How does a binder grip a surface built largely from small side chains and exposed backbone, with charged residues scattered among them? That is the problem posed by this site on a DeoR-like transcriptional repressor C-terminal sensor domain-containing protein from Mesorhizobium. The binder is a nanobody. All structures and binding outcomes here are computed, not measured.

Target sequence: MRHGAAEQPGAEEARAPELTVATNSPGVASALADLPLVELFVLGGRYVRDLGTCVGGDTLAAVAQLGADLYFLGSCGLDASRGVTAFDSAEAEVKRAMAGNSAGIVIVVTNDKLATAAPYRVAAPDAISHLVVDKTAPSPILADFERLGAEIHFA

Starting nanobody: QVQLQESGGGLVQAGGSLRLSCTTSGFTVNDRQLSWFRQAPGEEREFVGRIERYSGVTRYADSVKGRFTISRDNAKNTFYLQMNSLKTEDTAVYYCAAVDYYPYTSYWGQGTQVTVSS

Residues are numbered sequentially along each chain, not by an antibody scheme. Every replacement is made in the parent sequence, the best nanobody so far.

## Variant 1: R50L

What happens when leucine replaces arginine in CDR2?

Prediction: Predicted affinity decreases sharply. Binder R50 hydrogen-bonds to the backbone of target G149, which a leucine side chain cannot do. The variant has no reliable modelled complex, so blaming that lost bond is an inference.

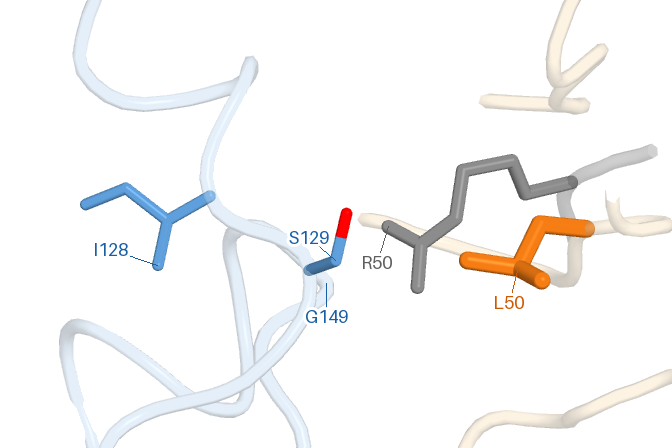
R50L beside target I128, S129 and G149, with the old side chain gray, the new one orange and target residues blue. The close-ups each come from a single predicted structure, whose polar contacts are dashed; the text counts only contacts that most of the models share.

## Variant 2: S106Y

How does tyrosine fare in place of this CDR3 serine?

Prediction: The replacement is predicted to be severely damaging. Binder S106 hydrogen-bonds to target D126, whereas the tyrosine variant cannot be placed with confidence. Both side chains carry a hydroxyl, but the ring probably holds it too far out.

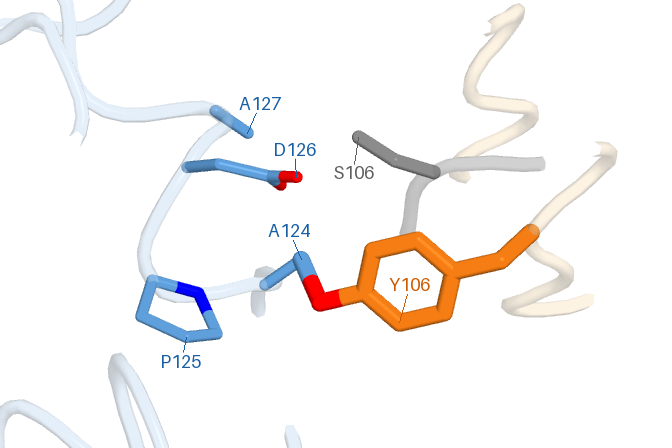
S106Y near target A124, P125, D126 and A127.

## Variant 3: R50L + Y101V

What if leucine in CDR2 is paired with valine in CDR3?

Prediction: Predicted binding is much weaker. In the parent sequence, R50 bonds to target G149 and Y101 rests against target G100; the variant finds no dependable arrangement. R50L alone does similar damage, so the valine's effect is unknown.

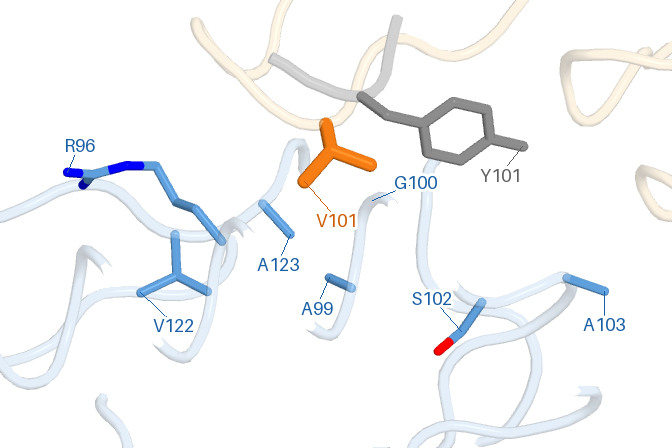
Y101V with target residues including A99, G100 and S102.

## Variant 4: Y101H + Y104L

What follows when two CDR3 tyrosines become histidine and leucine?

Prediction: The modelled interaction gets stronger, and this becomes the parent sequence. Binder Y104 lies against target A99, I105, A123 and A127, with a backbone bond to target A124. Leucine instead meets target R96, R121 and V122, its backbone bonding to R121. At binder position 101, packing against target G100 gives way to a light touch on G100 and N101.

The smaller residues may let the loop settle differently, but this comparison cannot divide the credit.

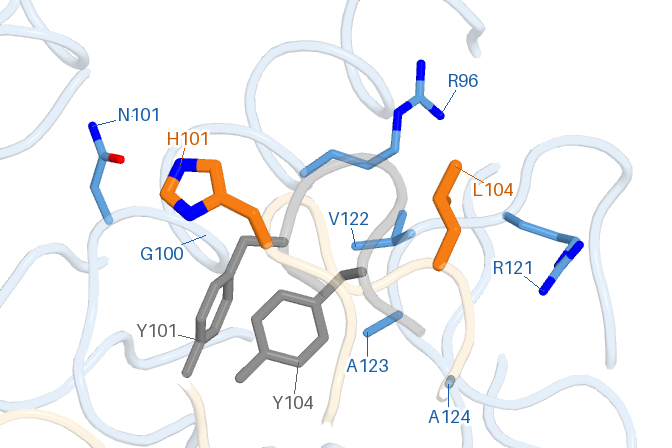
Y101H + Y104L with target residues including R96, G100, N101 and R121.

## Variant 5: R32Y + V99A

How does a CDR1 tyrosine combine with a CDR3 alanine?

Prediction: This variant is predicted to bind more weakly. Neither residue at binder position 32 keeps a steady hold on the target. Binder V99 packs against target A127, while alanine only grazes target D126. Lost nonpolar contact is a plausible cause, though neither replacement is tested alone.

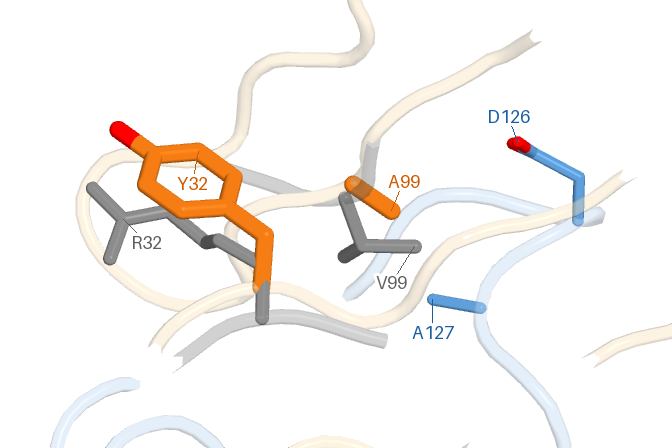
R32Y + V99A with target D126 and A127.

## Variant 6: V99T

Can threonine stand in for the similarly shaped valine?

Prediction: The modelled interaction gets much weaker. Threonine scarcely reaches target A127, and binder Y102 and P103 lose packing against target A97, A99 and A123. Exchanging a methyl for a hydroxyl may suit this nonpolar contact poorly and unsettle the loop.

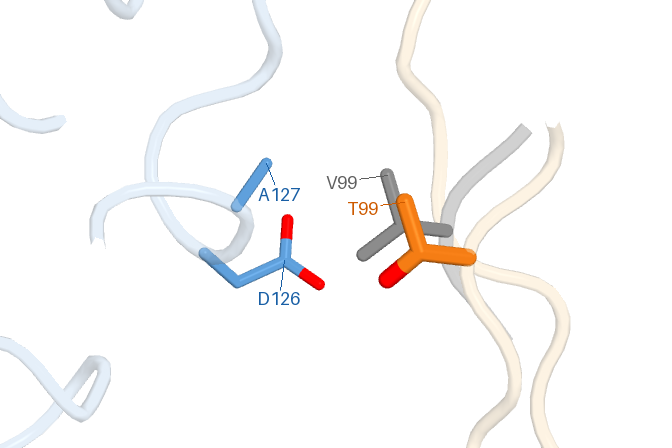
V99T beside target D126 and A127.

## Variant 7: R50Y

Can tyrosine, also a hydrogen-bond donor, take arginine's place?

Prediction: Predicted affinity decreases greatly. No trustworthy complex emerges. A single hydroxyl on a rigid ring seems a poor substitute for the flexible, charged side chain that reaches the backbone of target G149.

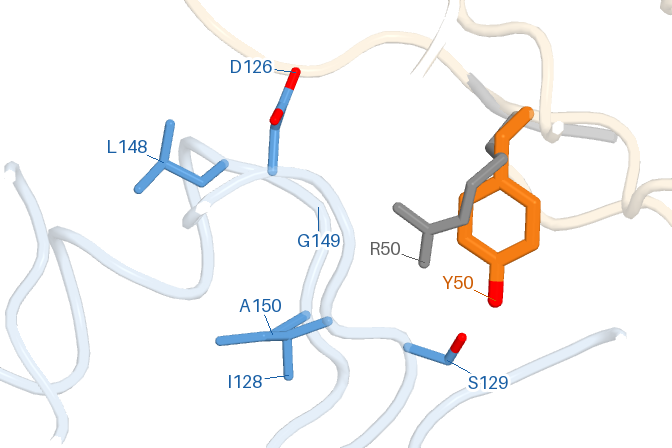
R50Y with target residues including D126, I128, L148 and G149.

## Variant 8: P103S

What does exchanging the CDR3 proline for serine do?

Prediction: The replacement is predicted to be advantageous and is carried forward. Binder P103 contacts target A99 and A123 and shares a backbone bond with target A124; serine has no lasting contact, so local interactions do not explain the gain.

Elsewhere, binder R50 adds hydrogen bonds to the backbone of target D126, I128 and L148. A freer loop may allow better seating, although those bonds also appear in variant 5 and cannot guarantee improvement.

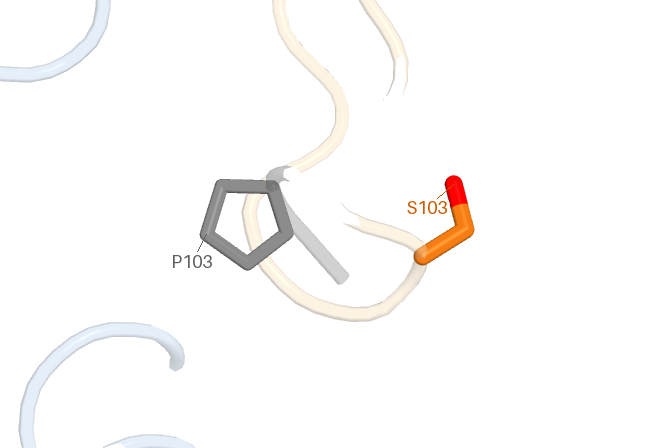
P103S with the old binder laid onto the new pose and no target residue close enough to draw.

## Variant 9: L104W

What is the effect of tryptophan's broad ring in CDR3?

Prediction: Predicted binding is far weaker. Tryptophan keeps leucine's contacts with target V122 and A123 but trades target R96 and R121 for A99 and A124. Binder R50 loses its bonds to target I128 and L148, suggesting that the bulk shifts the wider interface.

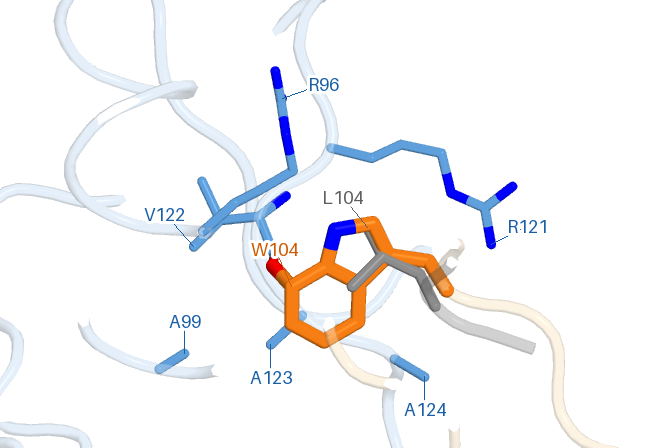
L104W among target R96, A99 and R121 to A124.

## Variant 10: Y102F

Does this CDR3 tyrosine need its hydroxyl?

Prediction: Removing it is predicted to be tolerated, with little change, and the parent sequence stays. Phenylalanine loses the hydrogen bonds to target N101 and the G100 backbone but still lies against G100. Those bonds may offer little advantage over bonds to water.

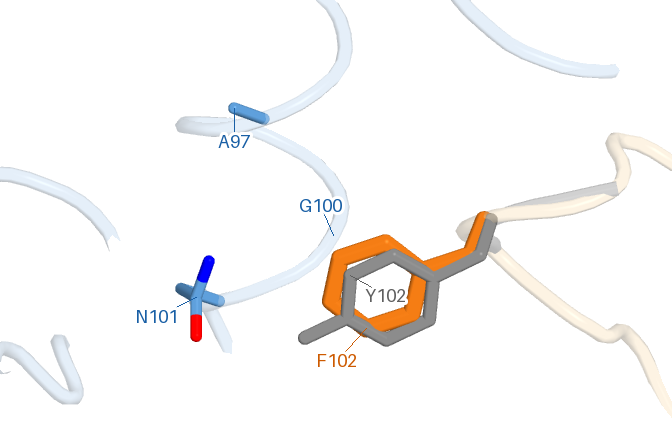
Y102F near target A97, G100 and N101.

## Variant 11: R50W + R53N

What if two CDR2 arginines become tryptophan and asparagine?

Prediction: The pair is predicted to be highly damaging. Binder R50 now bonds to the backbone of target D126, I128, L148 and G149, and binder R53 to that of target A99, G100 and S102. Without them, no convincing placement is found. Losing these donors is a likely cause, but each replacement's share is unresolved.

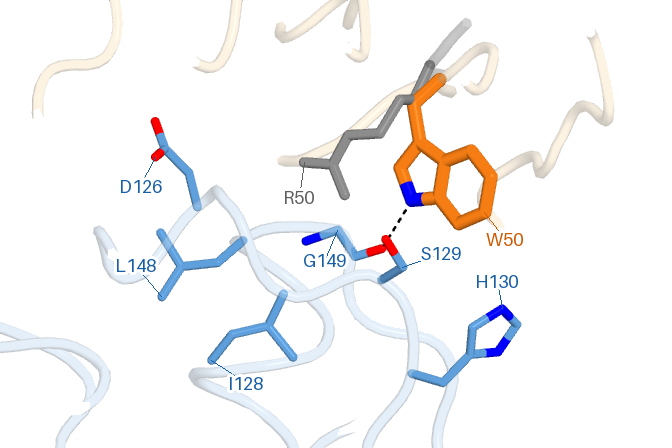
R50W with target residues including D126, I128, L148 and G149.

## Variant 12: L104D

How does aspartate fare near target R96 and R121?

Prediction: Predicted affinity decreases. Aspartate touches target R121 and A123 without forming a salt bridge, and gives up leucine's contacts with target R96 and V122. Binder R50 again loses bonds to target I128 and L148. The carboxylate may shed water without adequate compensation.

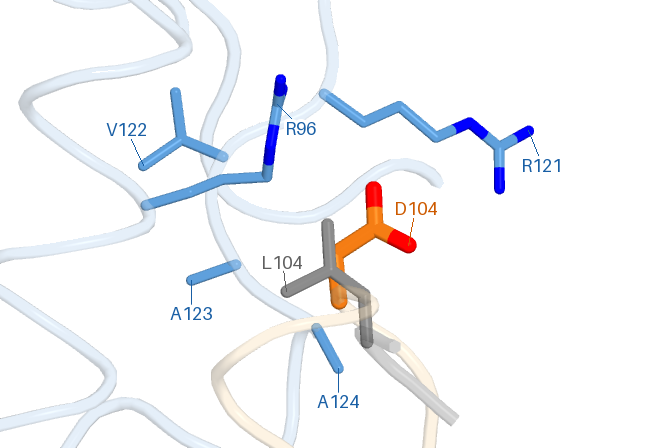
L104D beside target R96 and R121 to A124.

## Variant 13: H101N

Can asparagine do the work of histidine in CDR3?

Prediction: The modelled interaction gets weaker. Asparagine exchanges histidine's packing against target A127 for a bond to the backbone of target A99. Binder R53 meanwhile loses its bonds to target A99 and S102, so the new bond may come at the expense of existing ones.

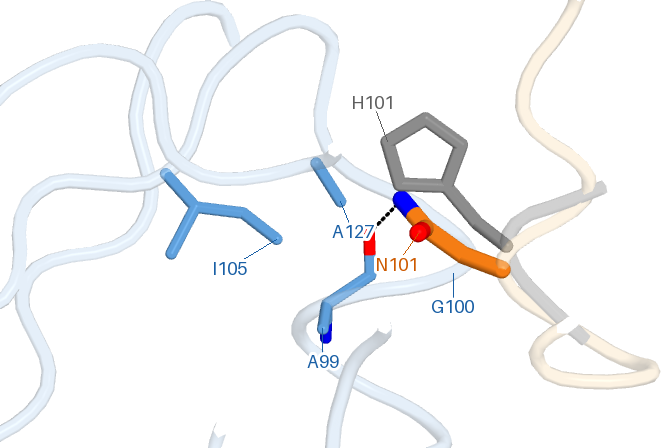
H101N with target A99, G100, I105 and A127.

## Variant 14: H101Y

What happens when the starting tyrosine returns here?

Prediction: The variant is predicted to bind much more weakly. Tyrosine loses the contact with target A127 and only brushes target G100, while binder R53 again loses bonds to target A99 and S102. In this background, histidine appears to fit better alongside that arginine than either tyrosine or asparagine.

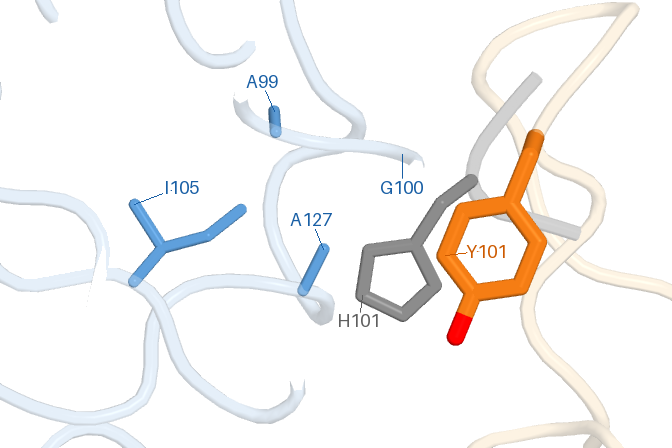
H101Y with target A99, G100, I105 and A127.

## Variant 15: L104Y

And if tyrosine returns at binder position 104?

Prediction: Predicted binding is weaker. The ring contacts target R121 and A123 but lacks leucine's packing with target R96 and V122 and its backbone bond to R121. Binder R53 and Y102 also lose bonds to the target backbone. As with tryptophan, aromatic bulk seems to disturb the neighbours.

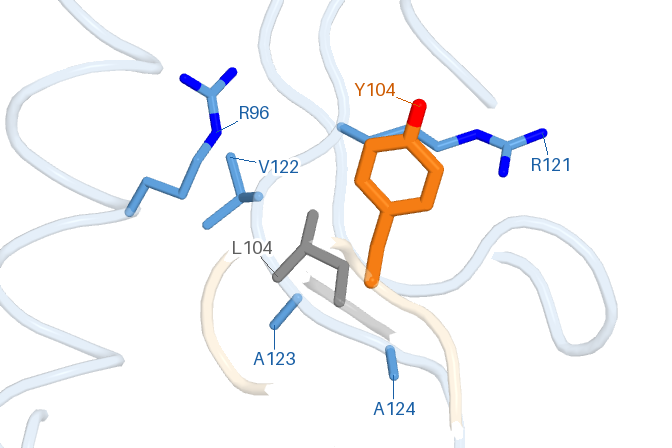
L104Y beside target R96 and R121 to A124.

## Variant 16: L104A

What does trimming leucine to alanine do?

Prediction: Predicted affinity increases, and alanine enters the parent sequence. It retains contact with target R96, R121, V122 and A123, though the backbone bond to R121 goes. Binder V99 regains target A127, and binder H101 moves from there to target A99 and I105. A small nonpolar residue probably lets CDR3 sit more snugly.

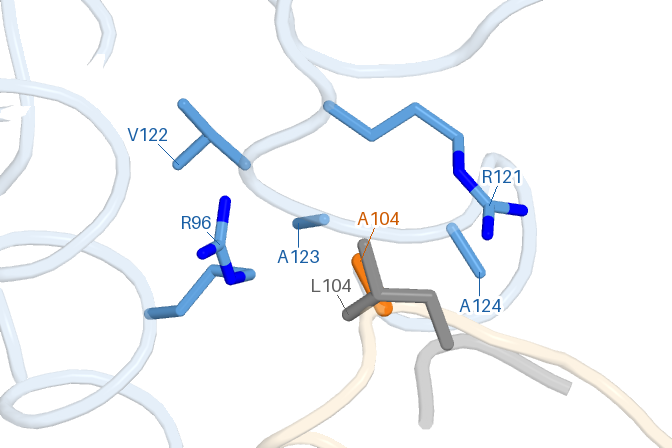
L104A beside target R96 and R121 to A124.

## Variant 17: S55T

Does an extra methyl group matter at this CDR2 position?

Prediction: Predicted affinity is essentially unchanged, so serine stays. It has no persistent target contact, and threonine merely skims target D69 and A103, as expected at the edge of an interface.

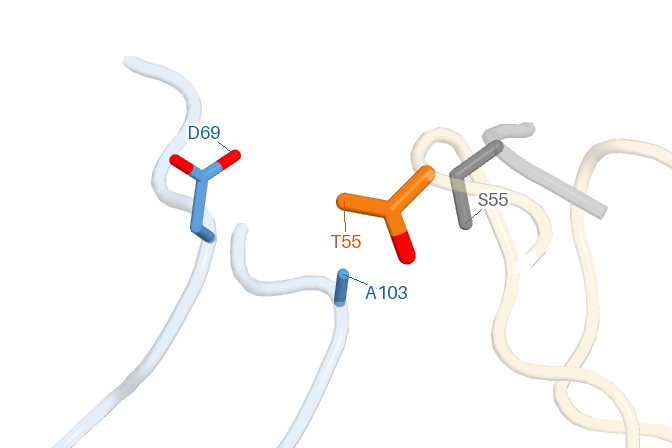
S55T near target D69 and A103.

## What the predictions favor

The best design is variant 16, which differs from the start by Y101H + P103S + Y104A and is predicted to bind far more tightly, with a confidently modelled interface.

Final nanobody: QVQLQESGGGLVQAGGSLRLSCTTSGFTVNDRQLSWFRQAPGEEREFVGRIERYSGVTRYADSVKGRFTISRDNAKNTFYLQMNSLKTEDTAVYYCAAVDHYSATSYWGQGTQVTVSS

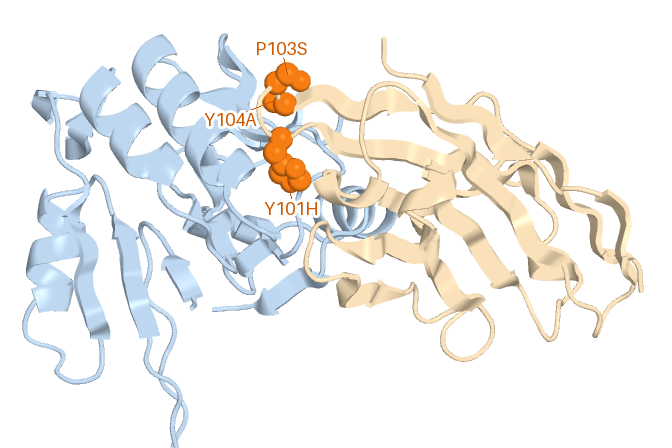
The final complex, with the target pale blue, the binder pale orange and the side chains that differ from the start as orange spheres.

The predictions favor long hydrogen-bond donors facing the target's exposed backbone, above all binder R50. Binder R53 and R59 also reach backbone, R59 and E44 form salt bridges with target E151 and R147 respectively, and binder F37 and F47 cover target L148, although none of these is tested alone.

In the binder's CDR3, they favor nonpolar valine at 99, histidine at 101, serine over proline at 103, alanine at 104 and a small serine at 106 to meet target D126. Either tyrosine or phenylalanine serves at 102. They argue against leucine or aromatics at 50, a hydroxyl at 99, tyrosine or asparagine at 101, large rings at 104 or 106, and negative charge at 104.